# Substitutions in a minibinder against S-adenosyl-L-homocysteine hydrolase

## The target surface

The binder covered a largely helical surface of S-adenosyl-L-homocysteine hydrolase from Erythrobacteraceae, where a band of nonpolar side chains ran between charged and polar rims. The target sequence may represent only one domain of the protein.

Target sequence: MKQNGWVAAALSVAALVAPVKAQAAPGDDAEKVRRLDIMLMVSALRCRNTADGFQDDYNRFSSEHLNELNASAGTLKRSLEARYGAAGAKRELDRMSVSMANAYGQGHPWLGCHELKEATQGLAGNHAPGALLSAAEELLGDSGRSSLVAGY

Starting binder, 91 residues: NEEVDKKIEILQDKMEEFGELAEGYDEEELEEFEEELGGEPIEVYVMSGFKLAMKADDVAKKNDDKEAEKKLDKMVERLFALIQKLDKKLQ

Here is the predicted structure of the unmutated complex.
């Protein structure tokens, strides 16, 4: 055989349909936004008795972005359902959310309560498109992903 | 501060259910609990507990209710401990 121009054409079609980095973005982006929300939520509770308590700022952040946060949770759920089925998606959501809450409830690997308060205050009033995704990428970083198992 | 006391009471009830989730169930019991939640994942119930604790703490602090703050401090410690146990169960 081999060779094969029609095999190359088939590979070209598969490459066009195959997932690209940007194609995975809706479920991955929604997961990042959901992880940001969970991280800010448990951090606000953890920091509540410090001079940099920010429960009010988190409540405002949550209220101001309610539609996007709910839409991201829904998109994440649908993405996981497509991969794992309905029952599997619930299990994956439970594992992810509880693991995030456990990890960041113990502390943020490189941000203190002051920095988290400032970030939350800034996000509460920031309605620029992609602001939450950008914040998630900055505040969760590589350490945010690796902390699901190892912490810091 | 009746508003704070009501939030704390609801949180206490949630903490008892969190304890049962963290201590005593296997995969089948987890699925049964999810069915009781109307098909929602358990994480929705858990996250609502964190939000309730934050709202109760905010109200307690605004009313300078030191007794409620002390109760909430203990409950938050328990909530984080239960989340750690639940995390291990869900692996």
């Amino acid at each position: 055989m081999k060779q094969n121009g029609w095999v190359a054409a088939a590979l070209s079609v598969a490459a066009l349909v195959a997932p690209v980095k940007a194609q995975a973005a809706p479920g991955d982006d929604a997961e990042k936004v959901r992880r940001l929300d969970i991280m800010l939520m448990v951090s606000a509770l953890r920091c509540r008795n410090t001079a940099d308590g920010f429960q009010d700022d988190y409540n405002r952040f949550s209220s101001e972005h309610l539609n996007e946060l709910n839409a991201s949770a829904g998109t994440l759920k649908r993405s996981l359902e497509a991969r794992y089925g309905a029952a599997g998606a619930k299990r994956e959501l439970d594992r992810m959310s509880v693991s995030m809450a456990n990890a960041y409830g113990q502390g943020h690997p490189w941000l203190g309560c002051h920095e988290l308060k400032e970030a939350t205050q800034g996000l509460a009033g920031n309605h620029a498109p992609g602001a939450l995704l950008s914040a998630a990428e900055e505040l969760l970083g590589d350490s945010g992903r690796s902390s699901l198992v190892a912490g810091y | 501060n009746e508003e704070v006391d009501k939030k704390i009471e609801i949180l206490q009830d949630k903490m008892e259910e969190f304890g049962e989730l963290a201590e005593g169930y296997d995969e089948e019991e987890l699925e049964e609990f999810e069915e009781e939640l109307g098909g929602e994942p358990i994480e929705v119930y858990v996250m609502s507990g964190f939000k309730l604790a934050m709202k109760a703490d905010d109200v307690a602090k605004k009313n300078d209710d030191k007794e409620a703050e002390k109760k909430l401090d203990k409950m938050v410690e328990r909530l984080f401990a239960l989340i750690q146990k639940l995390d291990k169960k869900l692996q």

The nonpolar band included target Ile38, Met41, Val42, Leu45, Val98 and Ala101. Arg34, Lys90, Arg91 and Asp94 lay toward one end, and Arg48, Asn49 and Gln55 toward the other. Helices 3 and 4 of the binder covered most of this surface, with helix 2 at its edge.

All structures and binding effects described here came from computation, not experiment. Each mutant carried one substitution and was compared with the working design, the best binder up to that point, which was initially the starting sequence.

## Helices 3 and 4 along the main face

L90T changed a leucine near the end of binder helix 4 that lay against target Asp94, Arg95 and Val98 and formed a backbone hydrogen bond with Arg95. Bearing this substitution, the binder was predicted to bind less strongly, and Leu90 was kept. Threonine touched only Arg95, and binder Leu86 also lost contact with Val98. The shorter, more polar side chain probably left this patch poorly covered.

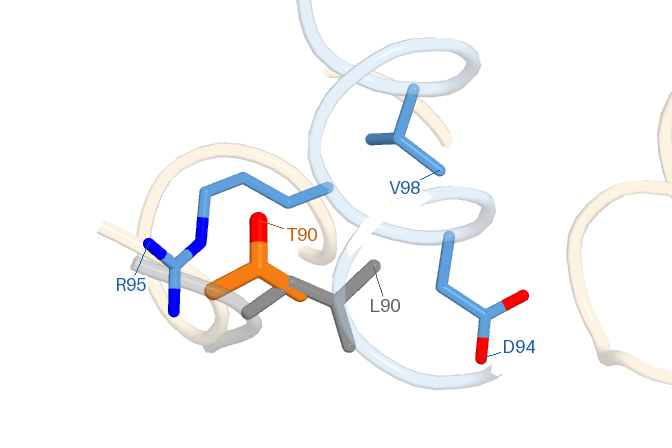
L90T with target Asp94, Arg95 and Val98; in all close-ups the old side chain is gray, the new one orange and target residues blue. These views use one predicted model apiece and draw its polar contacts as dashes; only those that persist from model to model count as bonds in the text.

E43K reversed a charge near the start of helix 3. Binder Glu43 formed a salt bridge with target Arg34, hydrogen bonds with Ser97 and, through the backbone, Asp94, and also touched Leu93. With the working design as the baseline, E43K lowered predicted affinity and was dropped. Lysine preserved the packing and the backbone bond but lost the salt bridge and the Ser97 hydrogen bond. Both plausibly depended on a carboxylate, which can pair with arginine and accept a bond from serine.

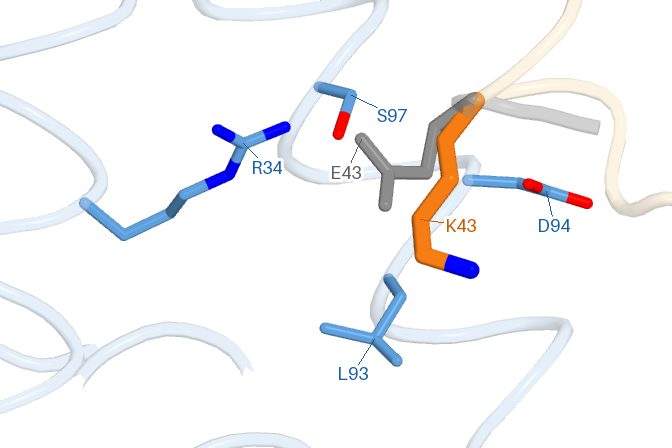
E43K with target Arg34, Leu93, Asp94 and Ser97.

F50Y added a hydroxyl to the helix 3 ring that rested on target Met41, Val42, Leu45 and Ala101. With F50Y, the binder appeared in the model to bind more tightly, and this mutant became the working design. Tyrosine touched Met41, Val42 and Leu45, while on helix 4, binder Phe80 traded target Gly105 for Arg46 and Ile83 reached Val98. No hydrogen bond from the hydroxyl to the target was seen, so the gain may have come from a subtle reseating of the two helices.

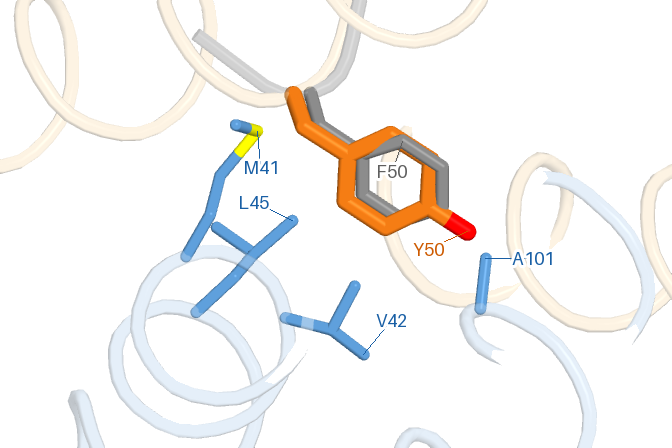
F50Y with target Met41, Val42, Leu45 and Ala101.

K51Y replaced the next binder residue, a lysine that leaned against target Met41. The change decreased the binder's computed affinity and was not retained. Tyrosine made no lasting contact with the target, and farther away a salt bridge between binder Glu40 and target Lys77 disappeared as one between binder Glu34 and target Lys90 formed. The flexible lysine chain may have followed the surface of Met41 more easily than a rigid ring.

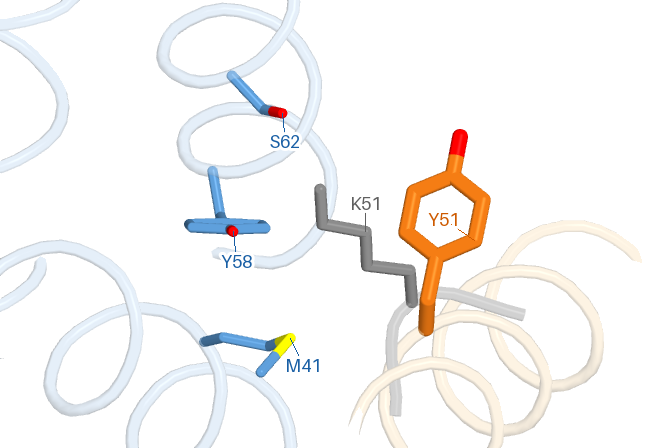
K51Y with target Met41, Tyr58 and Ser62.

E43D shortened the binder acid that paired with target Arg34 and hydrogen-bonded to Ser97. Bearing E43D, the binder was predicted to bind more strongly, and the working design now carried both F50Y and E43D. Aspartate kept those interactions and the backbone bond to Asp94, despite lying near that residue's like charge. On helix 2, binder Glu27 and Leu30 settled against target Arg91 and Glu34 paired with Lys90, although Glu40 and Pro41 lost their contacts. The shorter acid may have held the same partners while letting helix 2 sit closer.

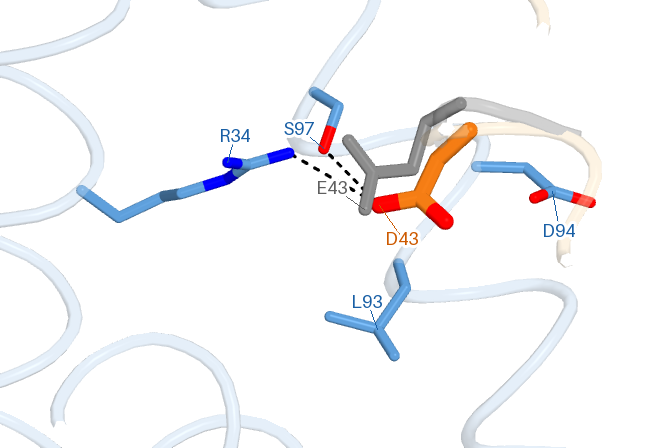
E43D with target Arg34, Leu93, Asp94 and Ser97.

## Helix 1, position 50 and the Arg91 edge

E16Q removed a charge from binder helix 1, at a position without stable contact with the target. Relative to the working design, it kept predicted affinity near baseline and was not adopted. Glutamine was likewise out of contact, and an exchange of similar-sized side chains away from the interface probably disturbed little.

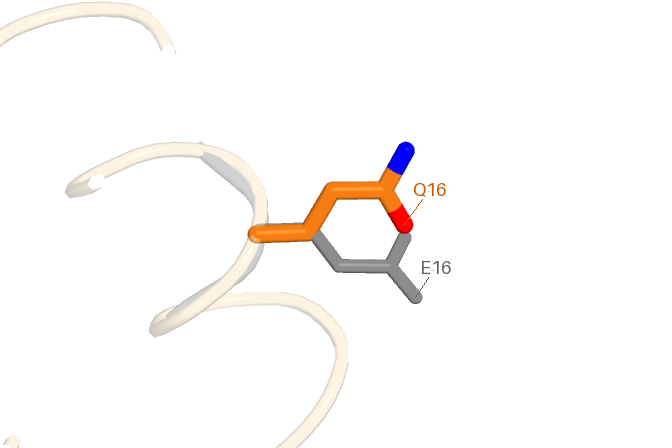
E16Q, with no target residue near enough to be drawn.

Y50F restored the original ring at binder position 50, where tyrosine now touched target Met41, Val42 and Ala101. With Y50F, the binder appeared in the model to bind far less tightly, so Tyr50 stayed. Phenylalanine reached those residues and Leu45 as well, but binder Met47 lost target Ala101 and Asp43 lost Leu93. Tyrosine was thus preferred with either acid at position 43, perhaps for its effect on how the neighbors sat, since the ring's own contacts did not explain the difference.

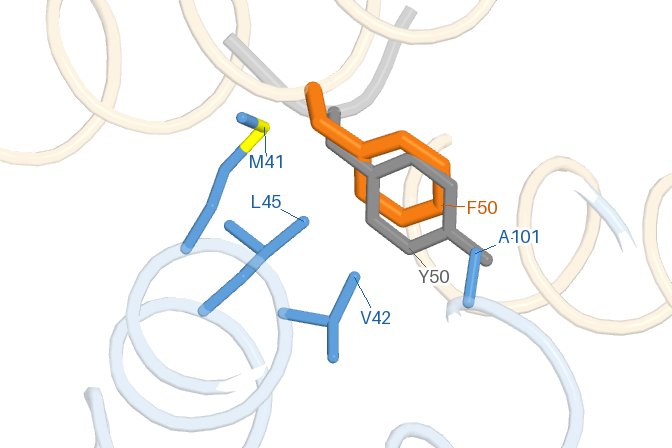
Y50F with target Met41, Val42, Leu45 and Ala101.

E27V replaced a helix 2 glutamate that lay against target Arg91 and formed a salt bridge with it. The change did not appreciably alter computed affinity, and the working design kept Glu27. Valine did not engage the target, and binder Asp43 also lost its hold on target Ser97. The Arg91 salt bridge apparently contributed little, as is common for ion pairs at a solvent-exposed edge.

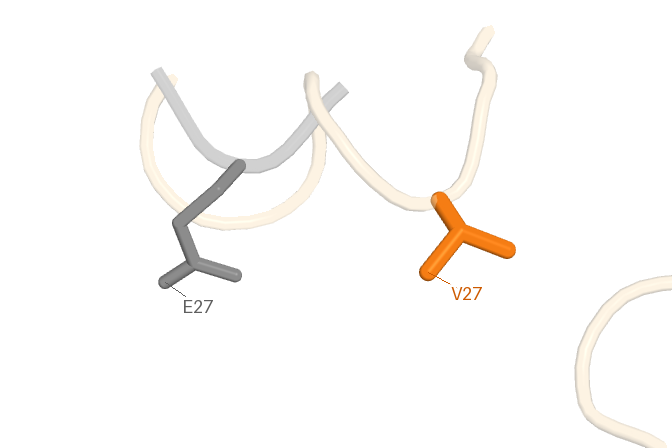
E27V, with the old binder laid onto the new pose and no target residue near enough to be drawn.

M15V altered a helix 1 methionine that had no persistent contact with the target. Bearing M15V, the binder was predicted to bind much less strongly, and the mutant was discarded. Valine made no contact either, but binder Glu27 parted from target Arg91 and Met47 from Ser97. The effect was presumably indirect: valine is shorter and less favorable in helices, and may have unsettled the binder's own packing.

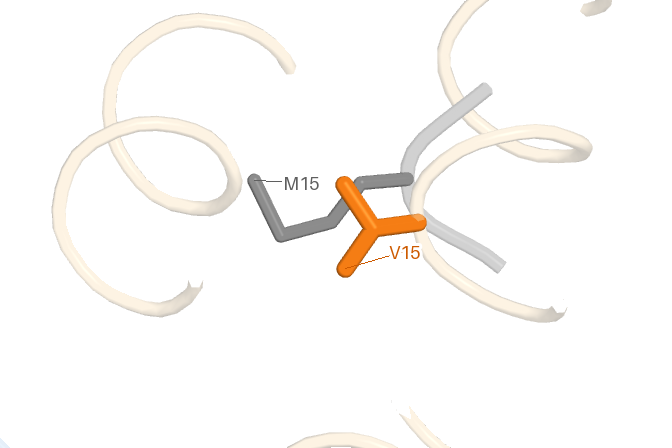
M15V, with no target residue near enough to be drawn.

Q12F exchanged a helix 1 glutamine, also clear of the target, for an aromatic residue. Against the working design, it sharply lowered predicted affinity and was rejected. Phenylalanine stayed out of the interface, while binder Met47 lost target Ala101 and Gln84 lost Asn102. These changes hardly accounted for so large a drop, although the bulky ring could have shifted the binder's helices.

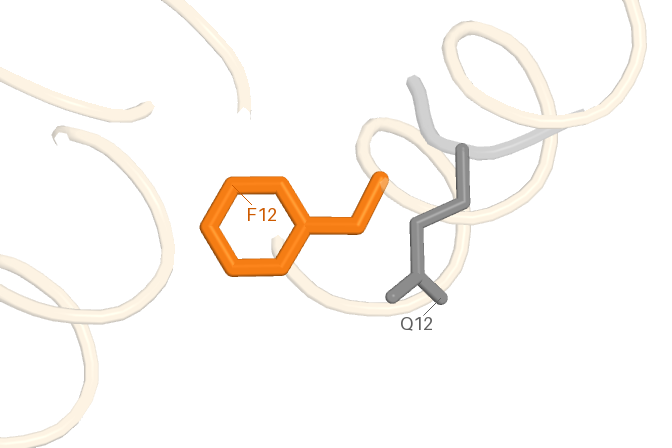
Q12F, with no target residue near enough to be drawn.

D5N neutralized an aspartate early in helix 1 that did not engage the target. With D5N, the binder appeared in the model to bind about as tightly, and the working design was left unchanged. Asparagine formed no contact, and its nearly identical shape probably made it an easy replacement.

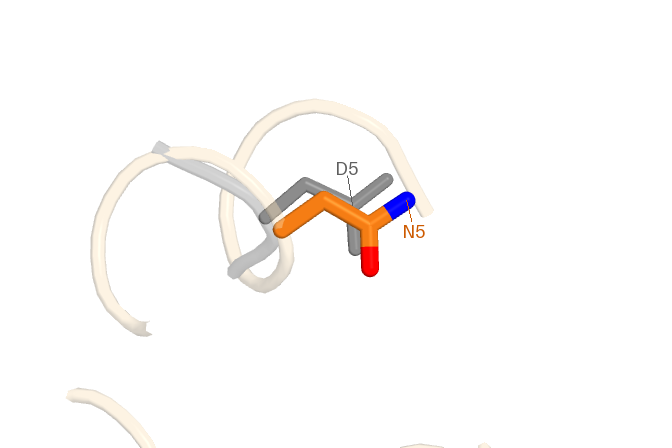
D5N, with no target residue near enough to be drawn.

## Helix 3 from target Asp94 to Tyr58

M47R placed a charge where binder Met47 nestled among target Ile38, Met41, Ser97 and Ala101. The change greatly decreased computed affinity, and methionine was retained. Of those partners, arginine kept only Met41, and it came close to the like charge of target Arg34. Lost nonpolar packing and electrostatic repulsion probably both contributed.

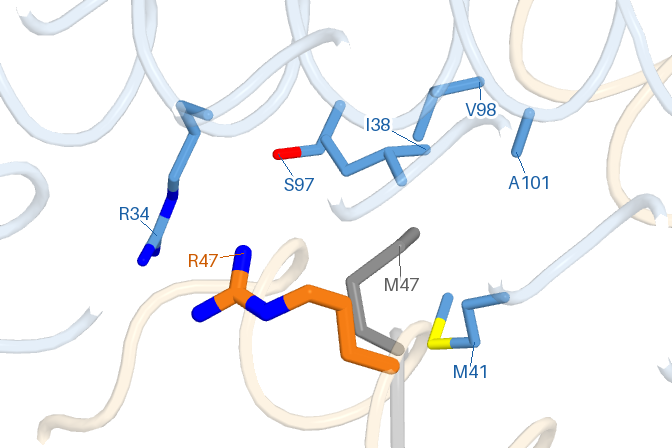
M47R with target Arg34, Ile38, Met41, Ser97, Val98 and Ala101.

I42Y enlarged the binder residue at the start of helix 3 that rested against target Asp94. Bearing I42Y, the binder was predicted to bind far less strongly, so Ile42 remained. Tyrosine still touched Asp94 and gained a backbone hydrogen bond to it, but binder Leu30 lost target Arg91, and Glu34 lost its salt bridges to Lys90 and Arg91. The larger ring may have pushed helix 2 away from this rim.

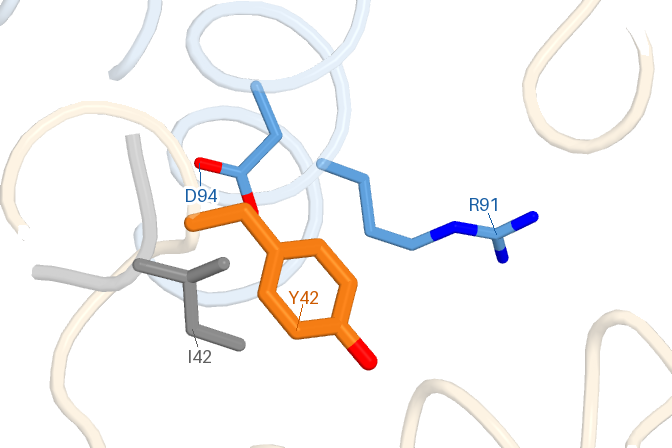
I42Y with target Arg91 and Asp94.

M47K put lysine in place of the binder methionine that lay among target Ile38, Met41, Ser97 and Ala101. Compared with the working design, it lowered predicted affinity by a wide margin and was not carried forward. Lysine formed a salt bridge with target Asp37, but like arginine it approached Arg34 and retained only Met41 from the original pocket. A new ion pair apparently could not make up for vacating this largely nonpolar site.

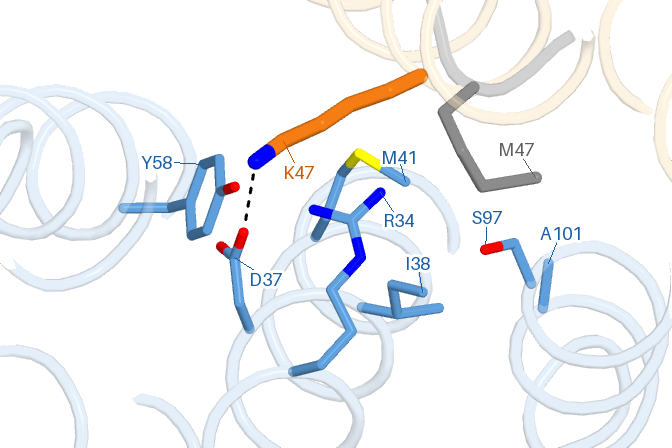
M47K with target Arg34, Asp37, Ile38, Met41, Tyr58, Ser97 and Ala101.

M54F introduced a ring farther along helix 3, where binder Met54 touched target Ala44, Leu45, Gln55 and Tyr58. With M54F, the binder appeared in the model to bind much less tightly, and Met54 was kept. Phenylalanine held the same partners and added Asn59, yet binder Met47 lost target Met41, and Glu27 and Leu30 no longer rested on Arg91. The rigid ring may have tilted the binder where flexible methionine could adapt.

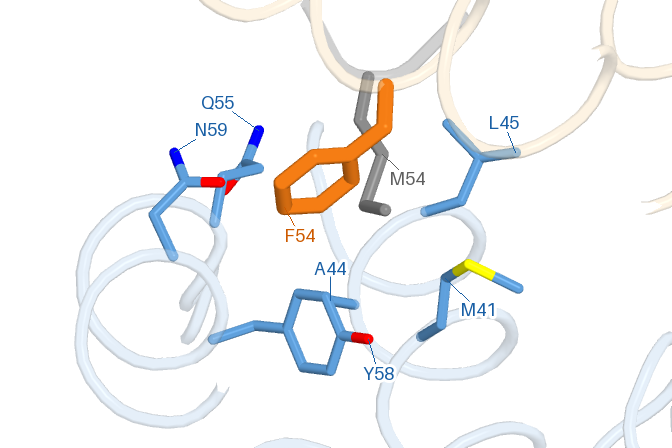
M54F with target Met41, Ala44, Leu45, Gln55, Tyr58 and Asn59.

## The rims around target Arg48 and Lys90

D73L replaced a helix 4 aspartate that formed a salt bridge with target Arg48 and a hydrogen bond with Asn49. The change strongly decreased the binder's computed affinity and was set aside. Leucine only grazed the two residues. Although similar in shape to aspartate, it could supply neither polar interaction, which likely explained the loss.

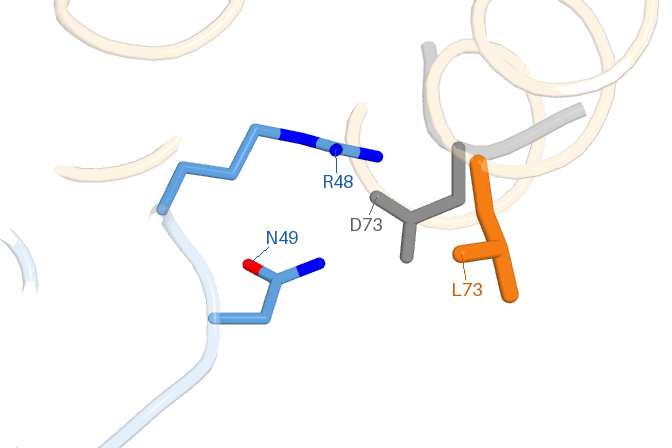
D73L with target Arg48 and Asn49.

L30D put an acid at the helix 2 position where leucine lay against target Arg91. Bearing L30D, the binder was predicted to bind much less strongly, and Leu30 stayed. Aspartate paired with target Lys90 but left Arg91 and approached the negative charge of Asp94, while binder Glu34 lost its salt bridge to Arg91. Repulsion and the missing nonpolar contact probably outweighed the new ion pair.

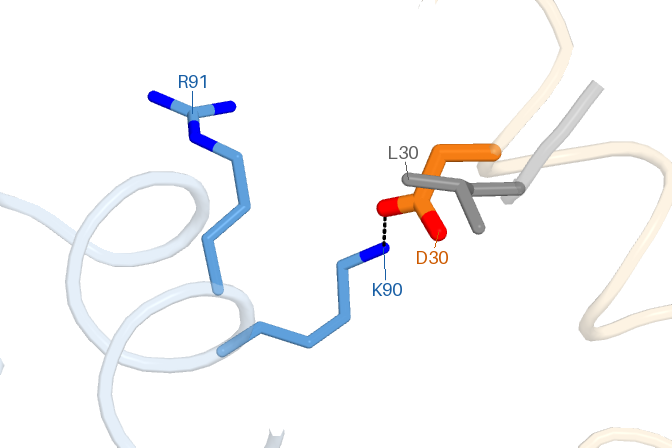
L30D with target Lys90 and Arg91.

V76L lengthened a helix 4 side chain that fitted against target Leu45 and Arg48. With the working design as the baseline, it greatly lowered predicted affinity and was not kept. Leucine touched the same residues, but binder Asp57 lost its salt bridge to Arg48 and Met47 lost target Ala101. The extra bulk may have crowded Arg48 in a space that valine already filled.

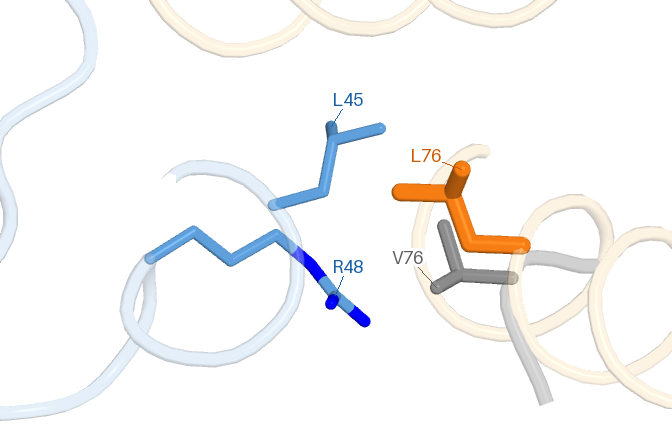
V76L with target Leu45 and Arg48.

## The interface as a whole

The best design carried F50Y and E43D. It was predicted to bind far more strongly than the starting binder, and its interface was modelled with confidence.

Final binder: NEEVDKKIEILQDKMEEFGELAEGYDEEELEEFEEELGGEPIDVYVMSGYKLAMKADDVAKKNDDKEAEKKLDKMVERLFALIQKLDKKLQ

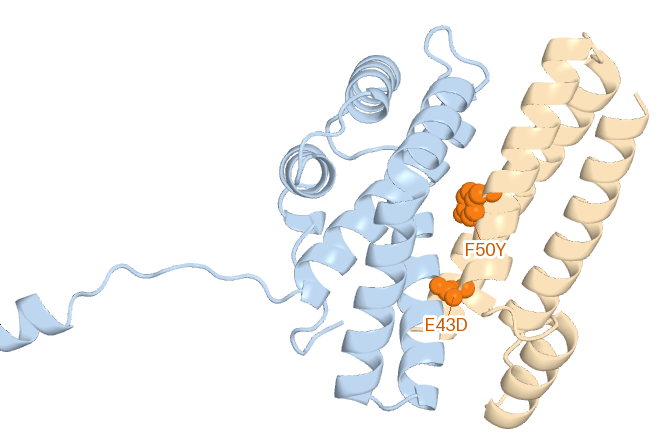
The final complex, with the target in pale blue, the binder in pale orange and the side chains that differ from the start as orange spheres.

Across the target's nonpolar band, the predictions favored closely fitted, uncharged binder side chains: methionine at 47 against Ile38 and Met41, tyrosine at 50 over Met41 and Val42, methionine at 54 and valine at 76 around Leu45, and leucine at 90 against Val98. Binder Phe80, Ile83, Leu86 and Asp87 extended the interface but were not varied.

At the rims, they favored acids at binder position 43, preferably aspartate, for target Arg34 and Ser97, and at 73 for Arg48 and Asn49. Binder Leu30, Ile42 and Lys51 were preferred to the replacements tried, whereas the charges at 5, 16 and 27 appeared individually dispensable.

The predictions argued against positive charge at binder positions 43 and 47 near target Arg34, an acid at 30 near Asp94, and added bulk at 42, 51, 54 or 76, even where it brought an extra contact. They also favored keeping binder Gln12 and Met15, which mattered without touching the target.